Substitutions in a helical minibinder against an SMI1/KNR4 family protein

The starting design is a minibinder of 63 residues that lays two helices against an SMI1/KNR4 family protein from Bacteroidota. Every structure and outcome here is computed, and none has been measured in an experiment.

Target sequence: MSVDFESIFQHVIPMEGFGRKWRFTEENYDMLPGQDLEQLKPLDQEAAEFLNDYISTAGLHHDVPFTKGFFKTTDHIRISDGNEKEIKKWLYQRGLPFDKPVFLSWDQTDAMIVPWNLVVKYFDSFYYGVSDDLTIMDQSLNWAVLFFHENQIYFGSNTDF

Starting design: GKLKKFLHQLAEISQKLAYRLGDAAKKYESGEITEEEYRQQVRDAFDRFFDKFAGLVALLLKQ

In silico complex, binder last:
């Protein structure tokens, strides 16, 4: 059966099967408290491919960060040493509902469903600079976040939040 | 530490490179893309990989 947005929650897998699990479960710098870790919903490869194809077919990323004209408004912020509090504030100010499930797409093999408040709270566990290009969106594609590998976060939107 | 993080990130970008190369080959074999489009997609995949790899090495050497 092909994946769609109606069935995608059936493609949730244990964190142990997630390709980037080390970011959330290793003792180093990035462990999340158990109650927050339980809210992360890693997706299997079929669902990751579906999201990646959905983004590609919509033509979201023909330009960096977003295809010219895709969004009515855009904004951005640079990640630098020591500005984590500023980044969290900026993400919060995008106005997305606190507990809204959003889709995180790293590539064709790795994706996750995460409540928006946890993206805000733990952004630096989901995004590693230099290696990652992380797109965050929902089915509507009326908004998107791009964590770009050059330590820039972009937000695009066709709506006011 | 830094070496473990570097190896994990390297594995991640290497996996993406392998996927992009496989995808380009599949499209070429099926006739979806031309040989020139295939060669361009291969070049793009390696360019993206090496750009990120160079950045990861710089991070590792920085401290």
């Amino acid at each position: 059966m092909s994946v769609d947005f109606e069935s995608i929650f059936q493609h949730v897998i244990p964190m142990e099967g997630f390709g980037r699990k080390w970011r959330f479960t290793e003792e180093n710098y990035d462990m999340l408290p158990g109650q927050d870790l339980e809210q992360l919903k890693p997706l299997d490869q079929e669902a990751a491919e579906f999201l990646n194809d959905y983004i590609s077919t919509a033509g979201l990323h023909h330009d960096v960060p977003f295809t010219k004209g895709f969004f009515k408004t855009t904004d951005h912020i640079r990640i630098s040493d020591g500005n984590e509090k500023e980044i969290k504030k900026w993400l919060y100010q995008r106005g997305l509902p606190f507990d809204k499930p959003v889709f995180l797409s790293w590539d064709q093999t790795d994706a996750m469903i995460v409540p928006w408040n946890l993206v805000v709270k733990y952004f630096d566990s989901f995004y590693y600079g230099v290696s990652d290009d992380l797109t965050i969106m929902d089915q509507s594609l009326n908004w998107a976040v791009l964590f770009f590998h050059e330590n820039q976060i972009y937000f695009g939107s066709n709506t006011d939040f | 530490g830094k070496l473990k993080k570097f190896l994990h990130q390297l594995a991640e970008i290497s996996q993406k490179l392998a996927y992009r190369l496989g995808d380009a080959a599949k499209k070429y074999e099926s006739g979806e893309i031309t040989e020139e489009e295939y060669r361009q997609q291969v070049r793009d995949a390696f360019d993206r990989f090496f750009d990120k790899f160079a950045g990861l090495v710089a991070l590792l050497l920085k401290q």

On the binder's first helix, Lys4 pairs with target Glu26, Lys5 rests against target Trp22 and Tyr128, and His8 also meets Trp22. Binder Gln9 hydrogen-bonds to the target loop carrying Gly129 and Ser131, while binder Glu12 forms salt bridges with target Arg20 and Arg23. Farther along, Ile13, Lys16 and Tyr19 touch target Ser131, Asp107 and Gln108, respectively. From the second helix, Lys52 pairs with target Asp133, and Leu56 and Leu59 cover target Val130. Every substitution is in the binder, and each variant is built on and compared with the running best, initially this design.

1. What happens when p.Lys5Leu and p.Glu12Asn are made together? Result: The modelled interface deteriorates. Asparagine can form hydrogen bonds, but it lacks the charge that pairs Glu12 with target Arg20 and Arg23. That is a plausible cost, although the variant has no reliable pose and the effect of Leu5 cannot be separated.

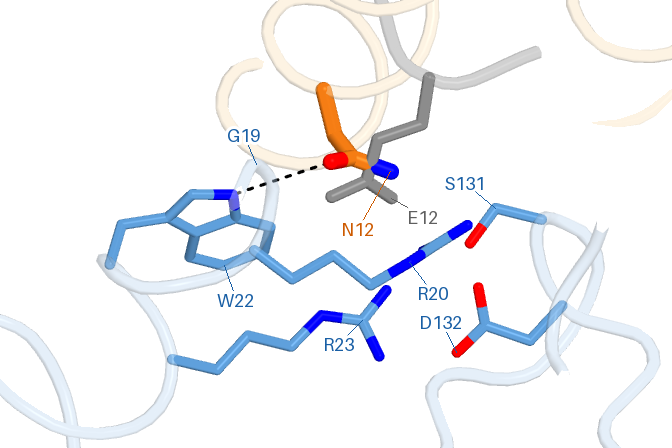
Close-up of p.Glu12Asn, with the old side chain in gray, the new one in orange, and target residues including Arg20, Trp22 and Arg23 in blue. Only one of the repeated predictions is pictured each time, with dashes for its possible hydrogen bonds; the text goes by what most predictions agree on, which may be fewer bonds.

2. How does the first helix take p.His8Trp, p.Gln9Leu and p.Glu12Ile? Result: The combination is predicted to destabilize the complex. Leucine cannot reproduce the hydrogen bonds from Gln9 to target Ser131 and the Gly129 backbone, nor can isoleucine form salt bridges. The new contacts are uncertain, but these greasy side chains probably suit such polar partners poorly.

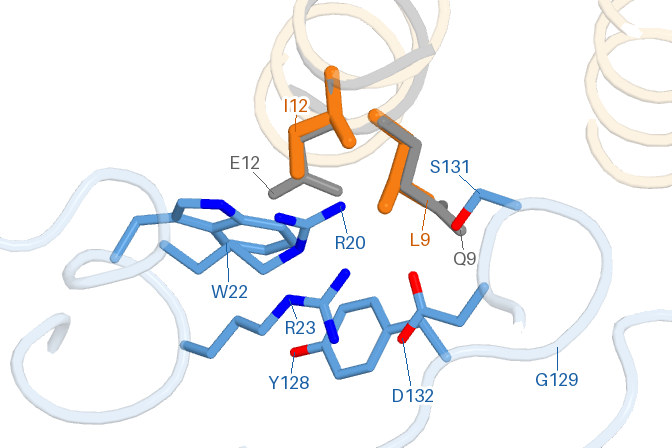
Substitutions p.Glu12Ile and p.Gln9Leu, laid onto the earlier pose, with target Arg20, Arg23, Gly129 and Ser131.

3. What follows from p.Glu12His, p.Ile13Met and p.Tyr19Ile? Result: The modelled interface worsens, and the binder cannot be placed with confidence. Histidine offers the target's arginines no negative charge. The side chains that met target Ser131 and Gln108 change too, so the cause may be shared.

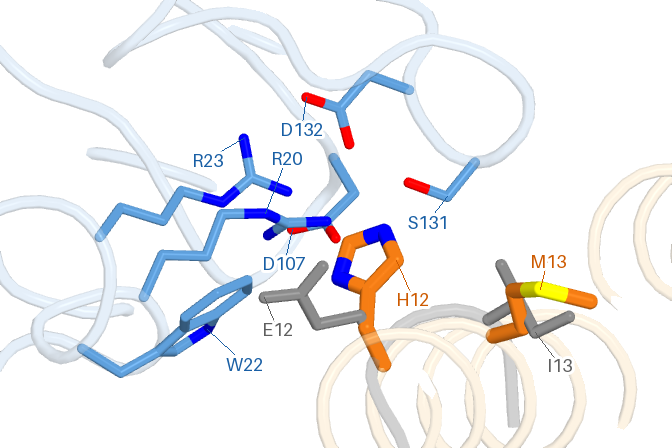
Substitutions p.Glu12His and p.Ile13Met, laid onto the earlier pose, with target Arg20, Arg23 and Ser131.

4. What do p.Lys5Arg, p.Thr34Asn and p.Leu59Arg do? Result: They are predicted to destabilize the complex. Binder Thr34 sits in a loop with no steady target contact, and Arg5 preserves a positive charge. Suspicion therefore falls on the charge replacing Leu59 beside the target's nonpolar Val130, though no dependable pose confirms this.

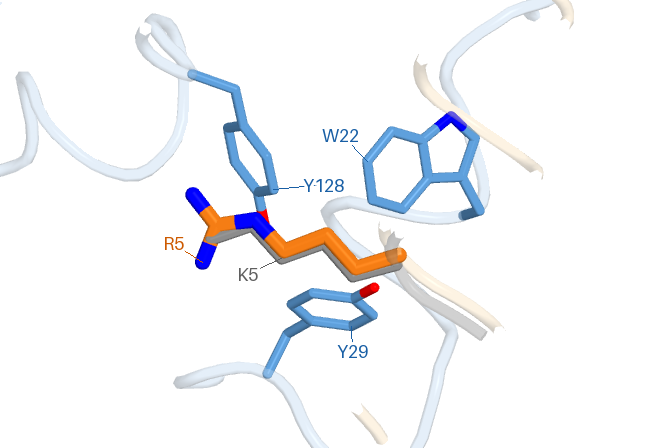
Substitution p.Lys5Arg with target Trp22, Tyr29 and Tyr128.

5. Where do p.Lys5Val, p.His8Met and p.Glu12Asp leave the design? Result: The prediction is about level, and the starting design stays the running best. All three original side chains touch target Trp22. Aspartate keeps the negative charge at position 12, which may help, but the variant's placement is too uncertain to explain the tie.

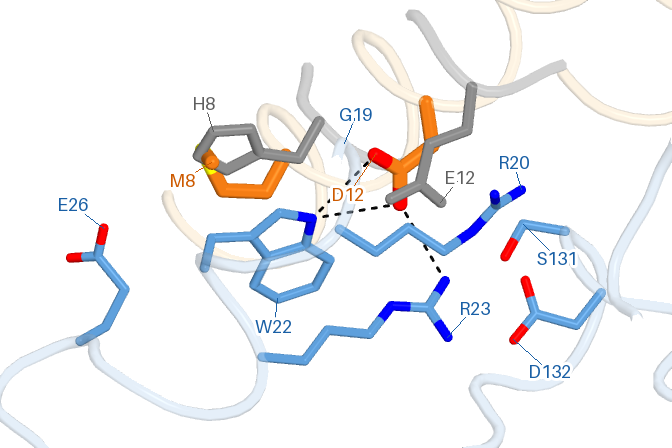
Substitutions p.Glu12Asp and p.His8Met with target Arg20, Trp22, Arg23 and Glu26.

6. What does p.Gln15Arg do on its own? Result: The modelled interface improves, and this variant becomes the running best. Gln15, on the first helix, has no lasting contact with the target. The longer, positive arginine forms a salt bridge with Asp110 on a target strand and a hydrogen bond with neighbouring Thr109. These gains apparently outweigh its closeness to the like charge of target Arg20.

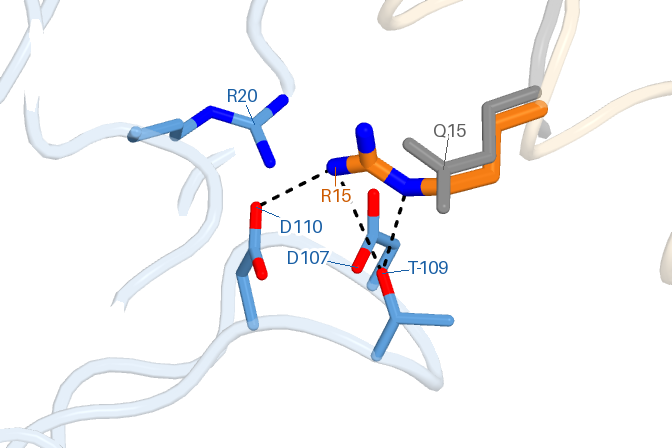
Substitution p.Gln15Arg with target Arg20, Asp107, Thr109 and Asp110.

7. With Arg15 carried forward, how do p.Lys5Met, p.His8Val and p.Lys52Asn fare? Result: The modelled interface deteriorates sharply, leaving no trustworthy pose. In the running best, His8 hydrogen-bonds to target Glu26, and Lys52 pairs with target Asp133 while lying against Ser131 and His149. Valine cannot make that hydrogen bond, nor asparagine that salt bridge, so either loss could contribute.

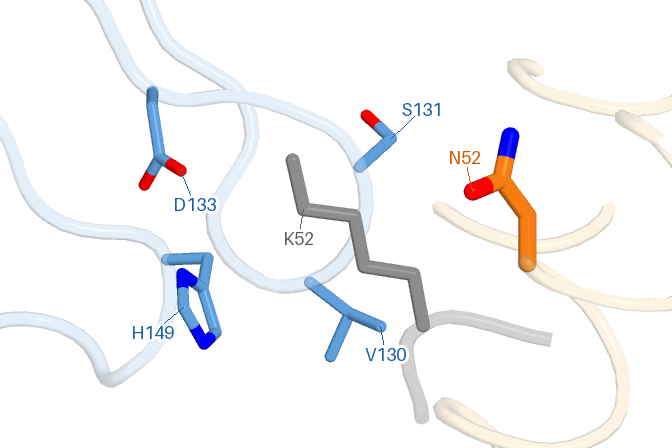
Substitution p.Lys52Asn with target Val130, Ser131, Asp133 and His149.

8. What is the effect of p.Lys4Thr? Result: The predicted stability is essentially unchanged, and the substitution is not kept. The salt bridge to target Glu26 disappears, and the short threonine only grazes target Tyr29. An ion pair near the end of a helix may be worth little, perhaps because water competes for both charges.

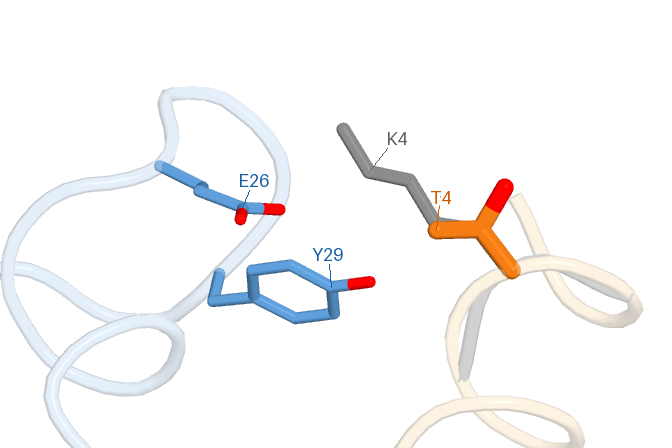
Substitution p.Lys4Thr with target Glu26 and Tyr29.

9. And what of p.Lys5Tyr, one position along? Result: It is predicted to destabilize the complex severely. Lys5 lies against target Trp22 and Tyr128, where another aromatic ring might seem welcome. No reliable pose emerges, but one inference is that the space accepts an aliphatic chain more readily than a broad, rigid ring.

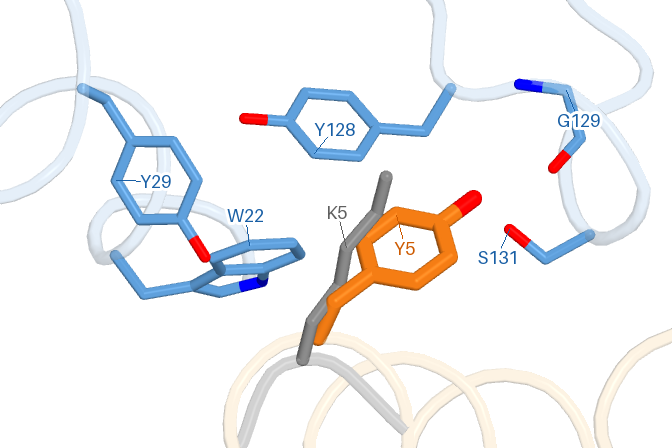
Substitution p.Lys5Tyr, laid onto the earlier pose, with target Trp22, Tyr29 and Tyr128.

10. How does the design respond to p.His8Val, p.Gly55Phe and p.Leu56Met? Result: The modelled interface becomes far worse. On the second helix, Gly55 skims target Val130 and Leu56 rests on it, so phenylalanine may crowd a close approach. Valine also removes the ring that meets target Trp22 and Glu26. Without a credible pose, these explanations remain open.

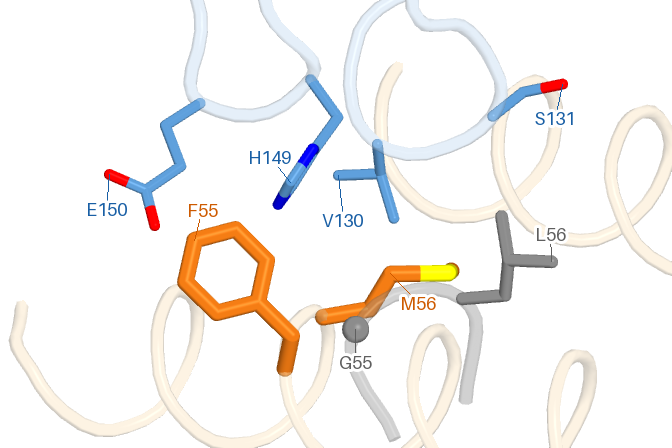
Substitutions p.Gly55Phe and p.Leu56Met with target Val130, Ser131 and His149.

11. What comes of pairing p.Glu12Lys with p.Lys16Asn? Result: A large destabilization is predicted. Lysine at position 12 would face target Arg20 and Arg23 with their own charge, and shortening Lys16 may cost its contact with target Asp107. Repulsion is a reasonable reading, although the new arrangement is unresolved.

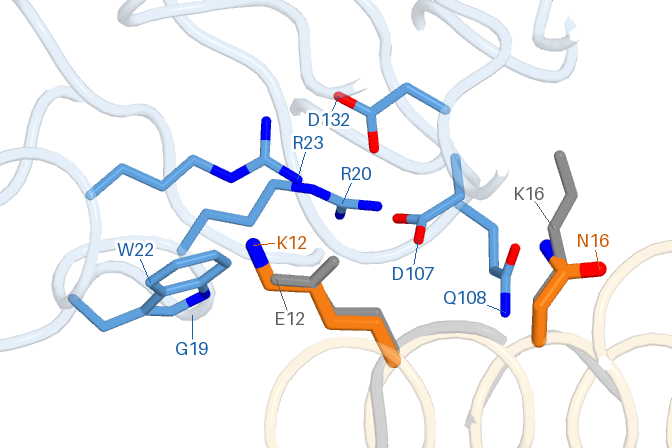
Substitutions p.Glu12Lys and p.Lys16Asn, laid onto the earlier pose, with target Arg20, Arg23 and Asp107.

12. What about p.Tyr19Thr with p.Lys52Phe? Result: The modelled interface deteriorates greatly, and the binder's position is uncertain. Phenylalanine can supply neither the salt bridge from Lys52 to target Asp133 nor its hydrogen bond to the Ser131 backbone. Threonine may also be too short to reach target Gln108 as Tyr19 does.

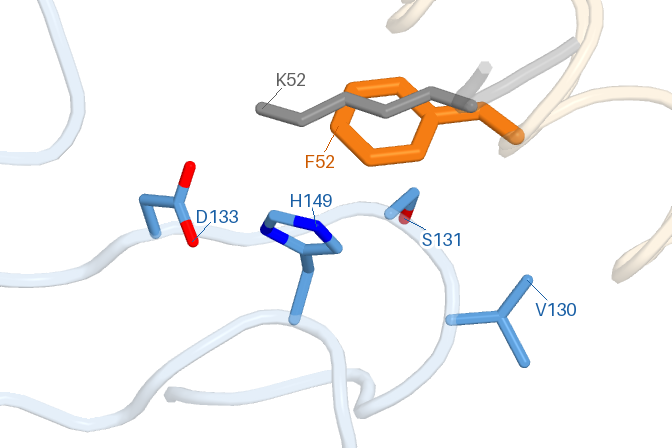
Substitution p.Lys52Phe with target Val130, Ser131, Asp133 and His149.

13. How do p.Lys5Leu and p.Glu12Asp behave together? Result: They are predicted to stabilize the complex greatly, and both join Arg15 in the running best. Leu5 touches target Trp22 and Tyr128, as lysine did. Asp12 keeps the salt bridges to target Arg20 and Arg23 and the hydrogen bond to Trp22, and remains near the like charge of Asp132. Elsewhere, binder Lys4 and His8 gain contact with target Tyr29, and Arg15 hydrogen-bonds to the target's Gly19 backbone. A shorter acid and a nonpolar leucine may let the helix settle more snugly, but neither can take the credit alone.

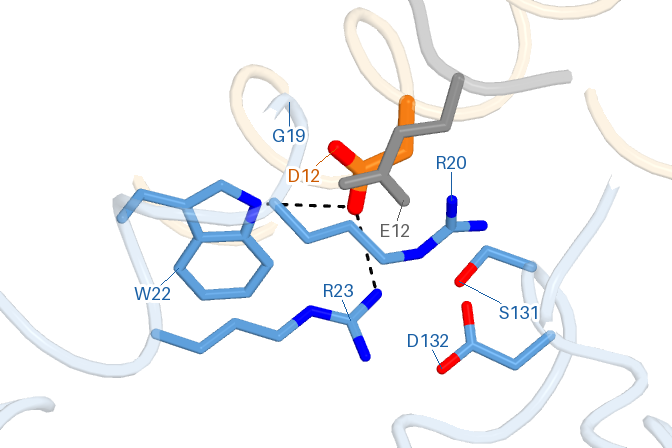
Substitution p.Glu12Asp with target Arg20, Trp22, Arg23 and Asp132.

14. What happens on adding p.Gln9Tyr, p.Asp12Val and p.Tyr19Gln? Result: The modelled interface deteriorates steeply, with no convincing placement. Valine removes the acid, and tyrosine is unlikely to copy the hydrogen bonds of Gln9. In the running best, Tyr19 lies against target Gln45, Glu49, Gln108 and Thr109 and hydrogen-bonds to Glu49, so all three substitutions may cost something.

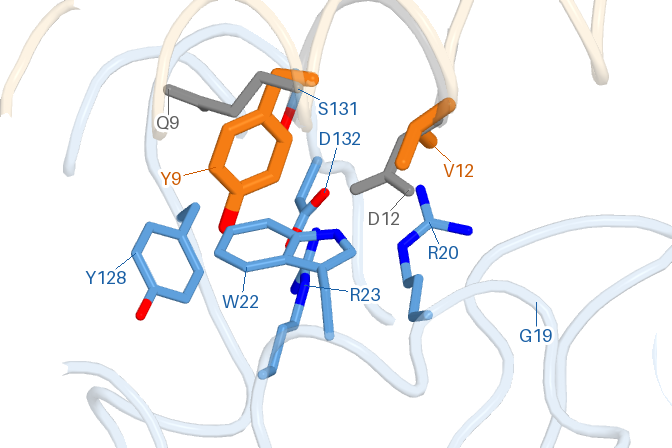
Substitutions p.Gln9Tyr and p.Asp12Val, laid onto the earlier pose, with target Arg20, Trp22, Arg23 and Ser131.

15. Where do p.Gly1Glu, p.His8Met and p.Leu59Arg lead? Result: They are predicted to destabilize the complex strongly, and the binder adopts a different pose. Position 8 leaves target Trp22, Glu26 and Tyr29 for Thr57, and position 1 loses its faint touch on Tyr29. Arg59 pairs with target Glu49 and Asp53, whereas leucine covered Val130. New salt bridges evidently need not compensate for leaving the original site.

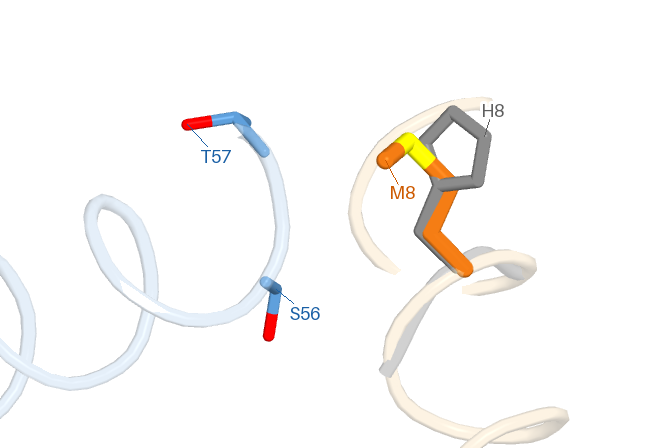
Substitution p.His8Met, with the earlier binder laid onto the variant's pose, beside target Ser56 and Thr57.

16. What do p.Lys4Glu, p.His8Tyr and p.Arg15Ser bring? Result: The modelled interface is much poorer. Glu4 trades the salt bridge with target Glu26 for a hydrogen bond to Tyr29, and Tyr8 still meets target Trp22 and Tyr29. Ser15, however, loses arginine's links to target Gly19 and Asp110, and binder Asp12 lets go of Trp22. Binder Lys16 gains a hydrogen bond to the target's Ser131 backbone but approaches its positive Arg20. Losing Arg15 is probably part of the cost.

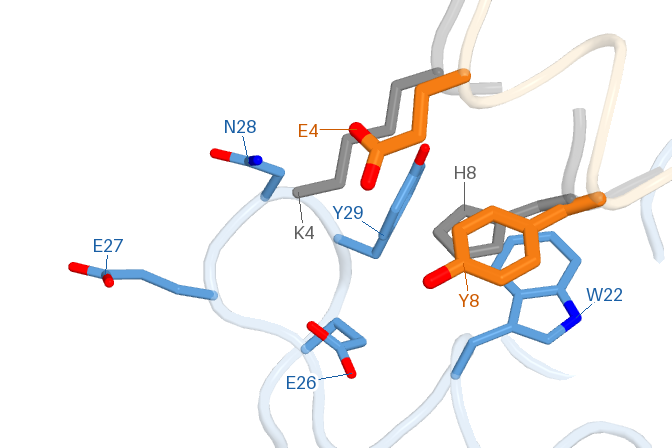
Substitutions p.His8Tyr and p.Lys4Glu with target Trp22, Glu26 and Tyr29.

17. How does p.Lys4Thr fare with Leu5 and Asp12 present? Result: The modelled interface holds about steady, and the running best stands. Thr4 gives up the salt bridge to target Glu26 and only brushes Tyr29, while Asp12 loses its packing against target Trp22. Binder His8 switches from resting against Glu26 to hydrogen-bonding with it, which may compensate.

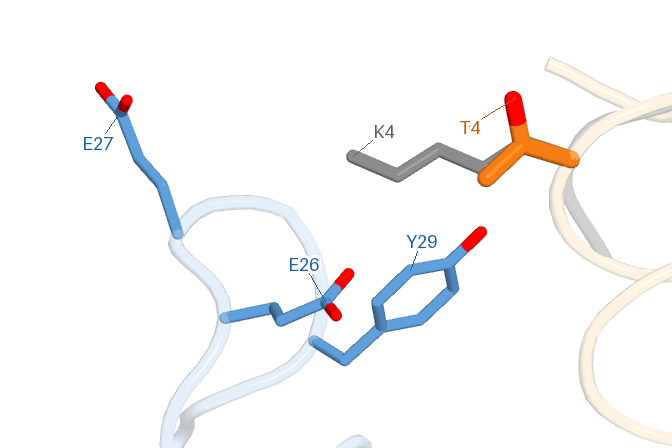
Substitution p.Lys4Thr with target Glu26, Glu27 and Tyr29.

18. What does p.Arg15Asp do alone? Result: It is predicted to destabilize the complex substantially. Aspartate makes no steady target contact, forfeiting the salt bridge to Asp110 and the hydrogen bond to the Gly19 backbone. Together with variant 6, this suggests that the position rewards reach and positive charge.

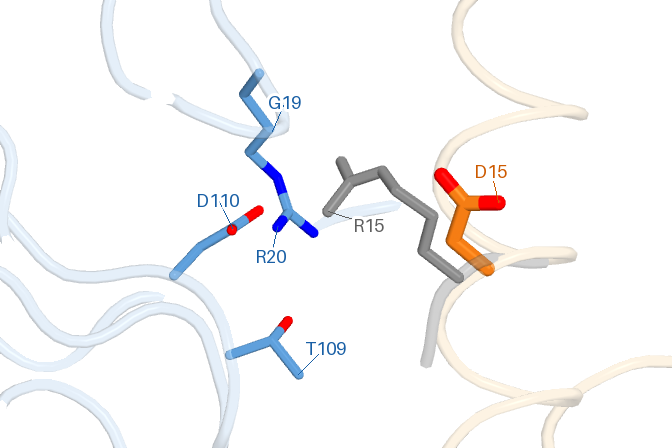
Substitution p.Arg15Asp with target Gly19, Arg20, Thr109 and Asp110.

19. What happens when p.Lys4Thr comes with p.Arg20Gln and p.Arg48Asp? Result: The modelled interface improves, and all three enter the running best. Thr4 again just skims target Tyr29, while His8 hydrogen-bonds to target Glu26. Neither binder arginine had a steady contact; now Gln20 grazes target Gln108, and Asp48, on the second helix, sits near the like charge of target Asp133. Binder Lys52 loses its hydrogen bond to the target's Ser131 backbone, and Asp12 its packing against Trp22. These contacts do not explain the gain. Since p.Lys4Thr alone is neutral, one or both arginine replacements probably contribute.

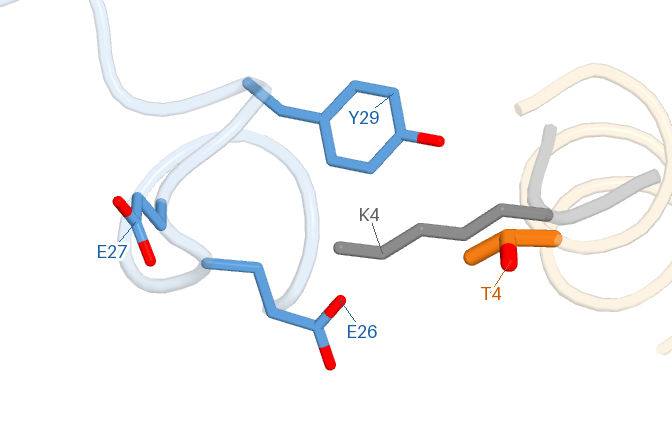
Substitution p.Lys4Thr beside target Glu26, Glu27 and Tyr29.

The best design overall is variant 19, whose modelled interface is confidently placed and far better than that of the start. It carries p.Lys4Thr, p.Lys5Leu, p.Glu12Asp, p.Gln15Arg, p.Arg20Gln and p.Arg48Asp.

Final design: GKLTLFLHQLADISRKLAYQLGDAAKKYESGEITEEEYRQQVRDAFDDFFDKFAGLVALLLKQ

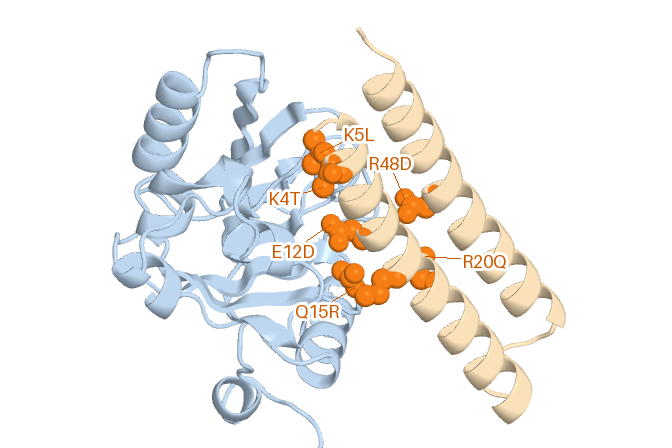
The whole final complex, with the target in pale blue, the binder in pale orange, and side chains that differ from the start as orange spheres.

What, then, does this target want from a binder? The predictions favor an acid at binder position 12, facing target Arg20, Arg23 and Trp22, and an arginine at position 15, reaching target Asp110 and the Gly19 backbone. Single substitutions support Arg15 directly. The case for the acid rests on combinations, in which every variant lacking it fares worse. Aspartate does best when paired with leucine at position 5, an aliphatic side chain against target Trp22 and Tyr128.

The favored design also keeps His8 against target Trp22, Glu26 and Tyr29, Gln9 hydrogen-bonded to target Gly129 and Ser131, and the Tyr19 ring beside target Glu49 and Gln108. Binder Ile13 and Lys16 still meet target Ser131 and Asp107. The second helix offers a positive Lys52 to target Asp133 and nonpolar Leu56 and Leu59 to target Val130. None of these is varied alone, so their individual worth is less certain, whereas the salt bridge from Lys4 appears dispensable.

The predictions argue most directly against tyrosine at binder position 5 and aspartate at 15. With less certainty, they disfavor a neutral or positive residue at 12, loss of the charge at 52, a bulky ring at 55 and arginine at 59.